Tuning a minibinder against a PAC domain-containing protein

The starting design was a 67-residue helical minibinder that rested its second and third helices against a PAC domain-containing protein from Gammaproteobacteria. All structures and binding outcomes here come from computation rather than experiment.

Target sequence: MMSVVNNIEREQAWNSVERMFAVITFTPDGIVTDANSVFLDAMGYTHDQVAGQHHRTFCDSKLVESSEYRAFWDALRSGKSQHGTFRRLRKDGSEIFLYAEYAPLLNEQGQVTKVIKVAQNVSRVAENLIRQLGMSEKLIGRLMTL

Starting design: SKEEALEYLKKSFKEIGKKIPGGDGALAQAIINVAIETLDKYPDYLDDFLEDYIKIVKVFKFLNGLN

Structure prediction before any mutation:
């Protein structure tokens, strides 16, 4: 009884931390396997709308066509973490800026089996810069990675 | 002060990150990394996240047996 209650409290404590971040998981080929409510709310999707979709769903079409995008996923498949401030598209086509880490998970054979993305929405700063400085979308992209 | 709170949080997250197991703690490590880098790159967000990040430090210390 006491041990079971302590395990439940620990799990709930961990879940409370996880819910403070946008979390989404992918196969090594970029297919969404799961996403938490923070990610879904930020991006304007439901779980059913993202599960089984490719990561390109969240990306500008020019980025998706680029060699940089291919290299990004090649790096993840090779086990190299990726991090930075990323410009992404919500379901309604509006932009969002996420500071994120993509962390590949490896099996015992050294093969990547999953990629975990943890992100924080930093759009308030980016939107303030656009408003106060009159910066174009292209100039904002120059100040941020991918 | 705001600078003292920022340094406390950064130090706390770095200490917690050192104790997270690799494969078993990949999600937790990614969370720690994002928290540290957000504080470094976006210090103006400290007021927005201060209470949440303090709670996160407390929860991570509880989960890792730190007091």

The binder's second helix lay between a helix and a sheet of the target, with L27, I31 and V34 against a mostly hydrophobic surface that included target V17, F21, I116 and V118. Its third helix ran along that target helix, presenting I56, V59, F60 and L63 to the stretch from R10 to F21. Polar links included binder N33 to target E101, Y42 to T85, Y53 to Q120 and D48 to R124. Each new design was made from the best so far, the incumbent, and compared with it.

Given I56T/F60Q, the binder was predicted to bind the target far worse. I56 had rested on target V17, M20 and F21, and F60 on W14 and V17. The variant had no reliable placement, so its new contacts were unknown. Putting two polar side chains against this greasy patch probably sacrificed hydrophobic burial, though the cost could not be divided between them.

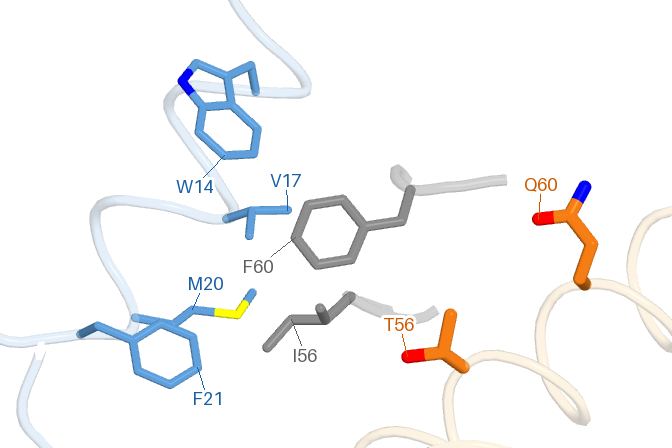
I56T/F60Q laid onto the incumbent's pose near target W14, V17, M20 and F21, with old side chains in gray, new ones in orange and target residues in blue. Here and below, any dashes link polar atoms that lie close in one sampled model; the text counts only contacts that most of the models share.

The binder with A35L/L63N underperformed the incumbent by a wide predicted margin, and its position on the target was uncertain. A35 had only grazed target F21, while L63 had lain against R10 and W14. Leucine may have crowded the first site, or asparagine may have been too polar to cover the tryptophan at the second.

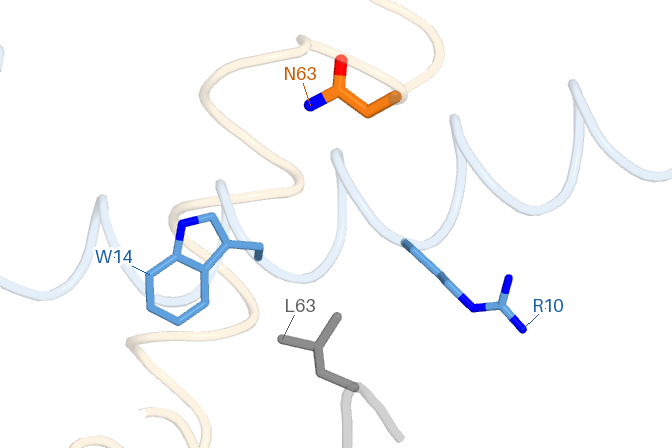
L63N laid onto the incumbent's pose beside target R10 and W14.

When N33D/I56M/F62E was modeled, the complex was greatly destabilized and no dependable pose emerged. N33 had hydrogen-bonded to target E101, so aspartate would put one negative charge beside another. Glutamate replaced a ring that had touched target A13, and methionine brought a more flexible chain to the V17, M20 and F21 patch. Charge repulsion was one plausible cause among several.

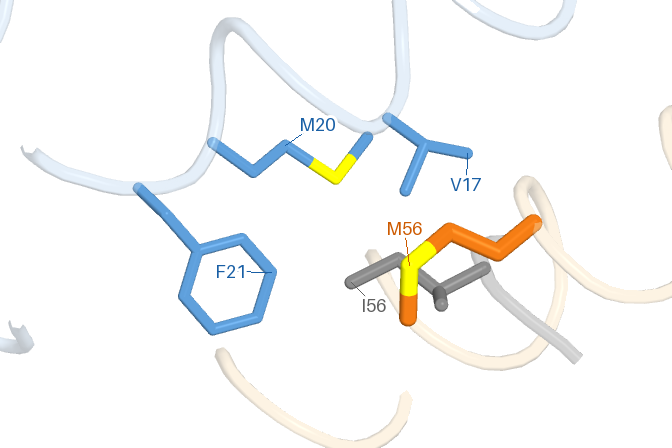
I56M laid onto the incumbent's pose near target V17, M20 and F21.

The L27I/V34A variant was expected to bind much less tightly than the incumbent, and it could not be placed with confidence. L27 had contacted target E18, V23 and I116, while V34 had sat among F21, A100, E101 and V118. Alanine could leave a hollow in that enclosed spot, and isoleucine, branching nearer the backbone, might fit differently from leucine.

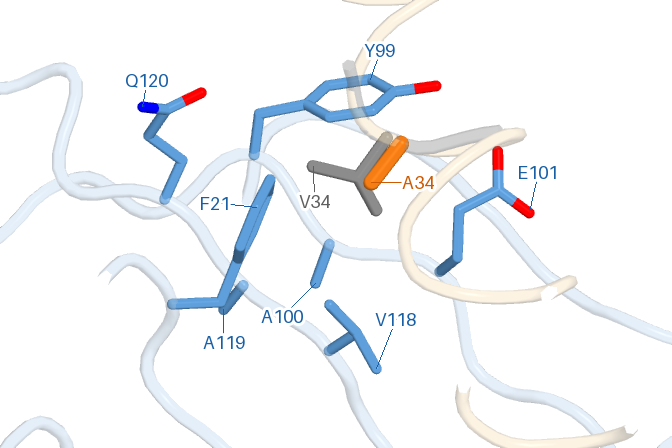
V34A among target F21, Y99, A100, E101, V118, A119 and Q120.

With A30W/K55Q, the binder was predicted to bind far worse. A30 had sat directly against target V118, and K55 had leaned on M20. The model settled on no trustworthy arrangement. Tryptophan may have needed more room than the sheet offered, although the glutamine was never tested separately.

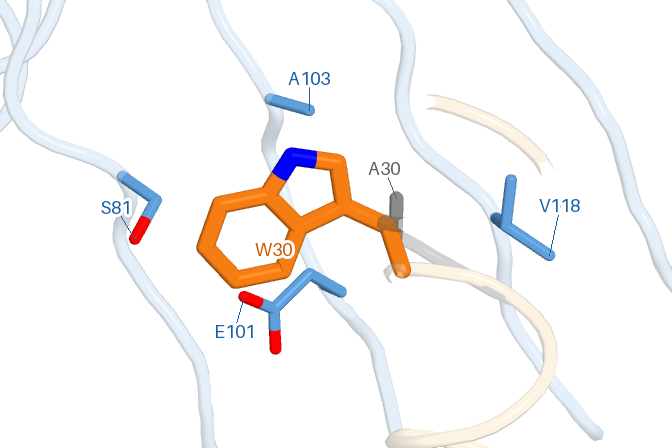
A30W near target S81, E101, A103 and V118.

The binder with V59K/F60W fell short of the incumbent in the prediction. V59 had touched target A13 and V17, next to F60 on W14 and V17. With the new pose unresolved, a possible explanation was that a long charged chain and a larger ring fitted poorly where the two helices came close. The original design remained the incumbent.

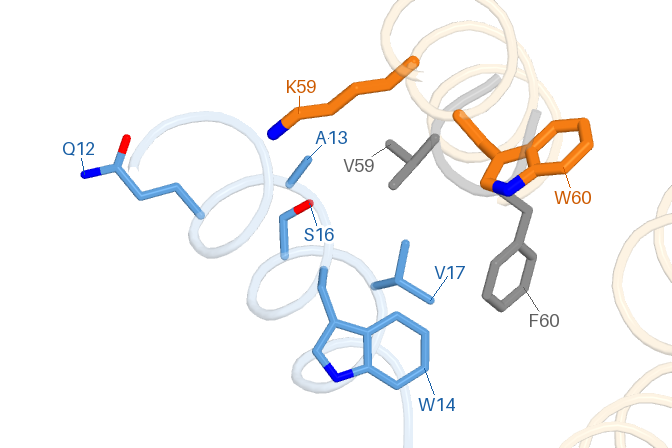
V59K/F60W laid onto the incumbent's pose near target Q12, A13, W14, S16 and V17.

Modeling F49H/D52T/V59A gave a greatly stabilized complex, and this design became the incumbent. D52 had only brushed target M20, whereas T52 rested against it, plausibly because an uncharged side chain with a methyl group suits methionine better. H49 gave up the contact F49 had made with target Q120, and A59 just skimmed A13, S16 and V17.

Elsewhere, binder V34 reached target Q120 and E37 hydrogen-bonded to Y99, though E37 also approached the like-charged E101. Binder K41 left target Y99, and I56 left V17. Smaller side chains may have let the helices settle differently, but no single change could claim the gain.

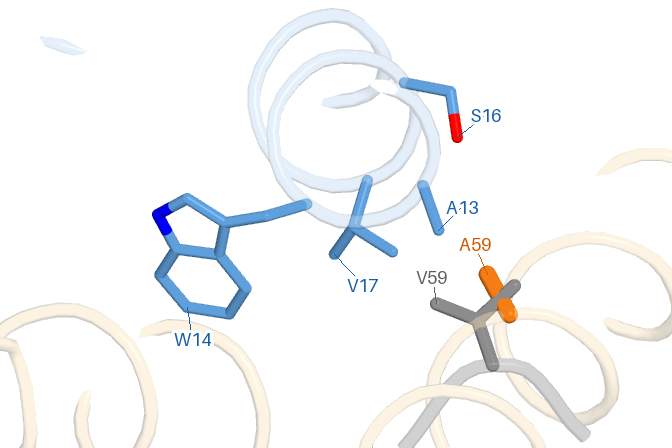
V59A beside target A13, W14, S16 and V17.

For Y42H/I56L, computed binding was much weaker than the incumbent's. H42 kept the hydrogen bond to target T85 and the contact with V122, but traded V125 and A126 for packing against T85 and Y99. L56 added target V17 to M20 and F21. Binder A35 lost target F21, and E37 lost its hydrogen bond to Y99. The shorter ring's reduced reach may have mattered, though the contacts did not clearly explain so large a drop.

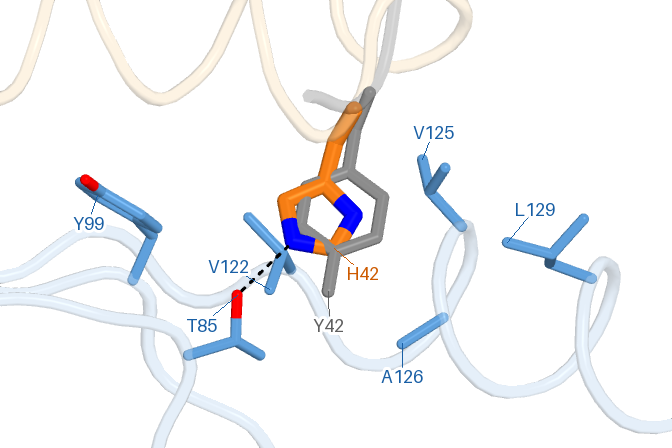
Y42H near target T85, Y99, V122, V125, A126 and L129.

Given N33D/V34A, the binder was expected to bind far worse, and its pose was unreliable. N33 had hydrogen-bonded to target E101, and V34 by now touched F21, A100, E101, V118, A119 and Q120. Each change had appeared in an earlier losing design, which was consistent with charge repulsion and an underfilled pocket without isolating either.

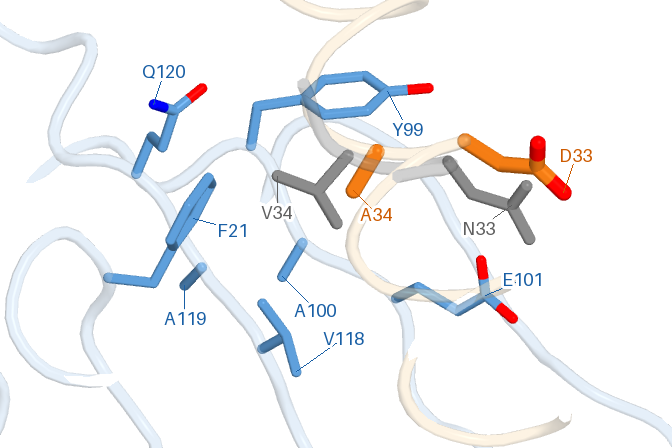
N33D/V34A laid onto the incumbent's pose near target F21, Y99, A100, E101, V118, A119 and Q120.

The binder with L39Q/Y45F trailed the incumbent badly in the prediction. Position 39 made no lasting target contact before or after, and F45 touched the same target Q120, V122 and V125 as the tyrosine. Binder V34 lost target A119 and T38 lost its packing on Q120, while K41 and Y42 gained Y99. These small shifts explained little. Glutamine may instead have disturbed the binder's own core.

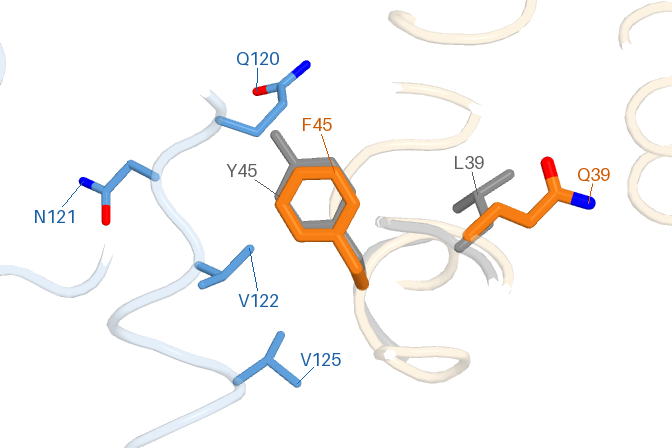
L39Q/Y45F shown with target Q120, N121, V122 and V125.

When I31M/T52S was modeled, the complex was stabilized, and both changes were carried into a new incumbent. I31 had been touching target V17, F21 and V118. M31 kept those and extended to W14 and E18, as a long, flexible hydrophobic chain can. S52 only grazed target M20, where threonine had rested firmly. Binder L66 gained target R10 as F62 lost it, and A26 left L105. Methionine's reach was the likelier source of the gain, but it was not tested alone.

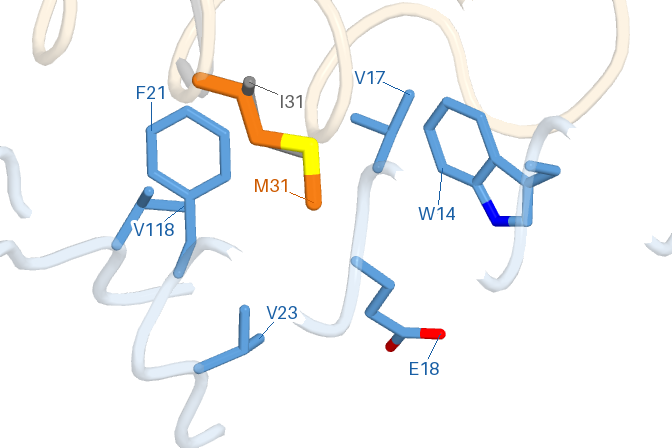
I31M among target W14, V17, E18, F21, V23 and V118.

The N33H/Y45E variant was predicted to bind much less tightly than the incumbent, with no credible pose. N33 had been hydrogen-bonded to target E101, and Y45 had covered Q120 and V122. Histidine might not reproduce the amide's geometry, while glutamate would offer a charge to a valine that had been covered by a ring.

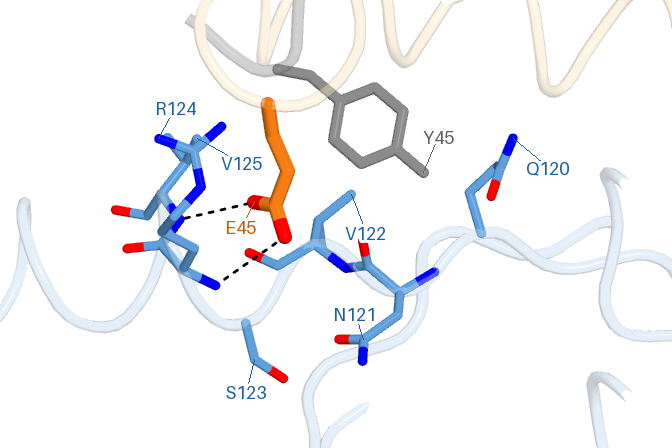
Y45E near target Q120, N121, V122, S123, R124 and V125.

With L27V/T38W, the binder was expected to bind far worse. L27 had spanned target W14, V23 and I116, and T38 had hydrogen-bonded to Q120. The variant's placement was too uncertain to read. Valine may have been too short for its site, and tryptophan would replace a compact hydroxyl-bearing side chain with one that was probably hard to accommodate.

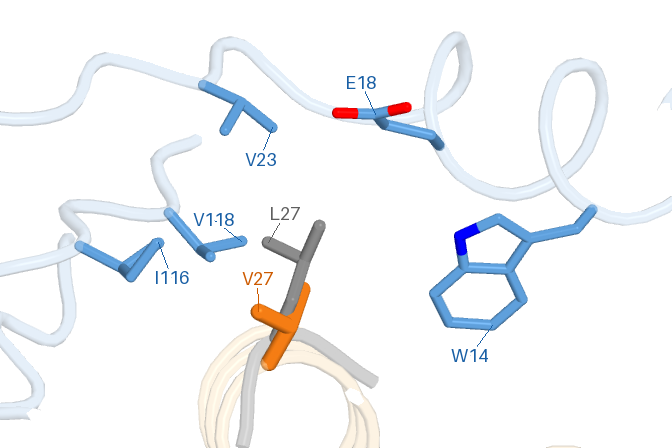
L27V near target W14, E18, V23, I116 and V118.

The binder with A35H/D48L/I56Y greatly underperformed the incumbent in the model and found no convincing pose. A35 had touched target F21, and I56 both M20 and F21, so two new rings may have crowded the same spot. Leucine also could not replace the salt bridge from binder D48 to target R124.

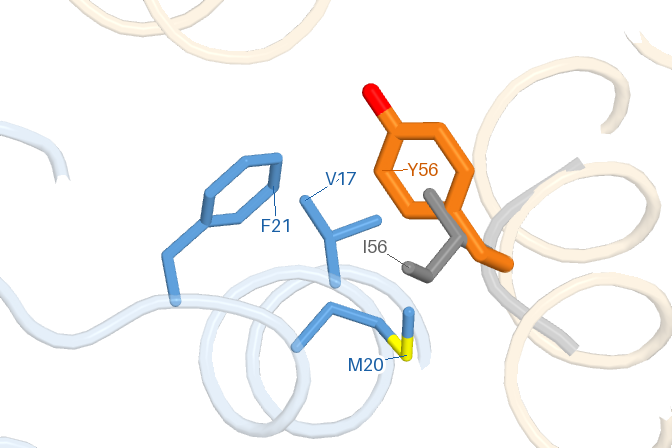
I56Y beside target V17, M20 and F21.

Modeling A30V/Y45F/Y53N left the complex about as stable as before, and the incumbent stayed. V30 kept target V118 and added E101, and F45 preserved the contacts with Q120 and V122. N53 lost the tyrosine's hydrogen bond and packing with target Q120, while binder L27 slipped off V23 and I116. Either these losses were cheap or something offset them. The tolerance of F45 here also cast suspicion on L39Q in the earlier pairing, although the background had since changed.

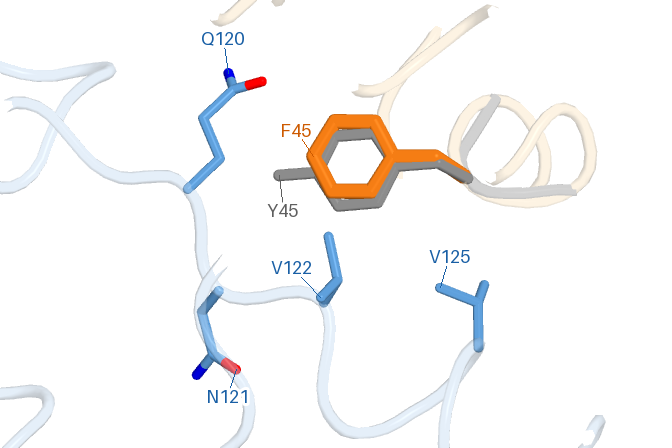
Y45F near target Q120, N121, V122 and V125.

The Y45F/I56A variant was predicted to bind about as tightly as the incumbent and was not carried forward. F45 again covered target Q120 and V122, suggesting the tyrosine hydroxyl was dispensable. Where I56 had rested on target M20 and F21, A56 only brushed V17 and M20. Binder Y53 gained target M20 and F62 regained R10, perhaps compensating, while A28 left W14 and L66 left R10. A large side chain at position 56 thus seemed unnecessary in this setting.

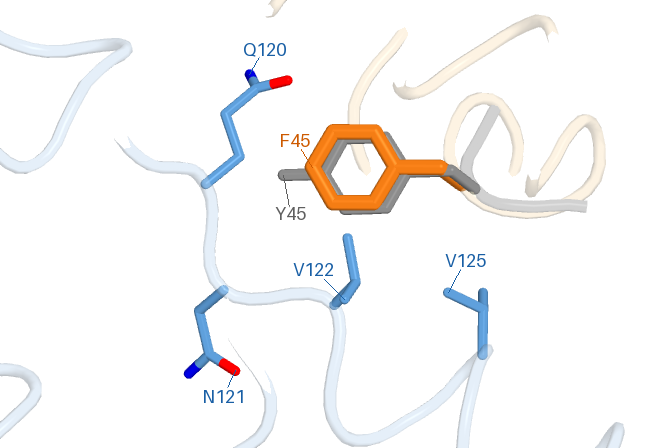
Y45F beside target Q120, N121, V122 and V125.

Given P21S/N64Y, the binder was predicted to bind the target better, and both changes were kept. Neither original residue had held a steady target contact. S21 still had none, and Y64 only grazed target W14. However, binder D24 now lay against W14, and H49 and S52 against M20, while Y53 lost its packing on Q120 and L66 left R10. Replacing proline may have relaxed the binder's loop, or tyrosine may have helped enclose the tryptophan, but either explanation was an inference.

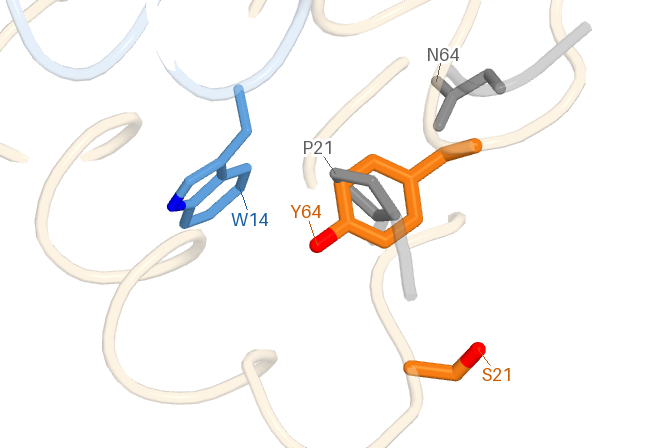
P21S/N64Y shown with target W14.

That design was the best overall. It carried P21S/I31M/F49H/D52S/V59A/N64Y relative to the start, was predicted to bind far better than the start, and had a confidently modeled interface.

Final design: SKEEALEYLKKSFKEIGKKISGGDGALAQAMINVAIETLDKYPDYLDDHLESYIKIVKAFKFLYGLN

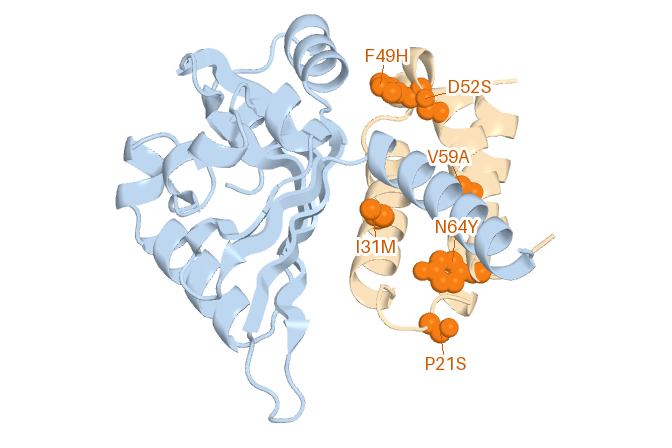
The final complex, with the target in pale blue, the binder in pale orange and side chains that differ from the start as orange spheres.

The predictions favored a hydrophobic center between the target's helix and sheet: binder L27 against W14, V23 and I116, M31 reaching from W14 to F21 and V118, and V34 filling the space between F21 and the strands. Small residues suited binder positions 30 and 35, although valine was tolerated at 30. Along the target helix, they favored the compact, uncharged set of H49, S52 and A59, with nonpolar F60, F62 and L63 covering the stretch from target E9 to V17. Position 56 accepted isoleucine or alanine.

Around that center, the favored designs kept binder N33 paired with target E101, T38 with Q120, Y42 with T85 and D48 with R124, plus an aromatic ring at position 45 over V122. Since changes always came in groups, the warnings were tentative. The predictions argued against added negative charge facing target E101, bulky rings at binder positions 30, 35 and 38, shrinking V34, and polar replacements for L39, F60 or L63.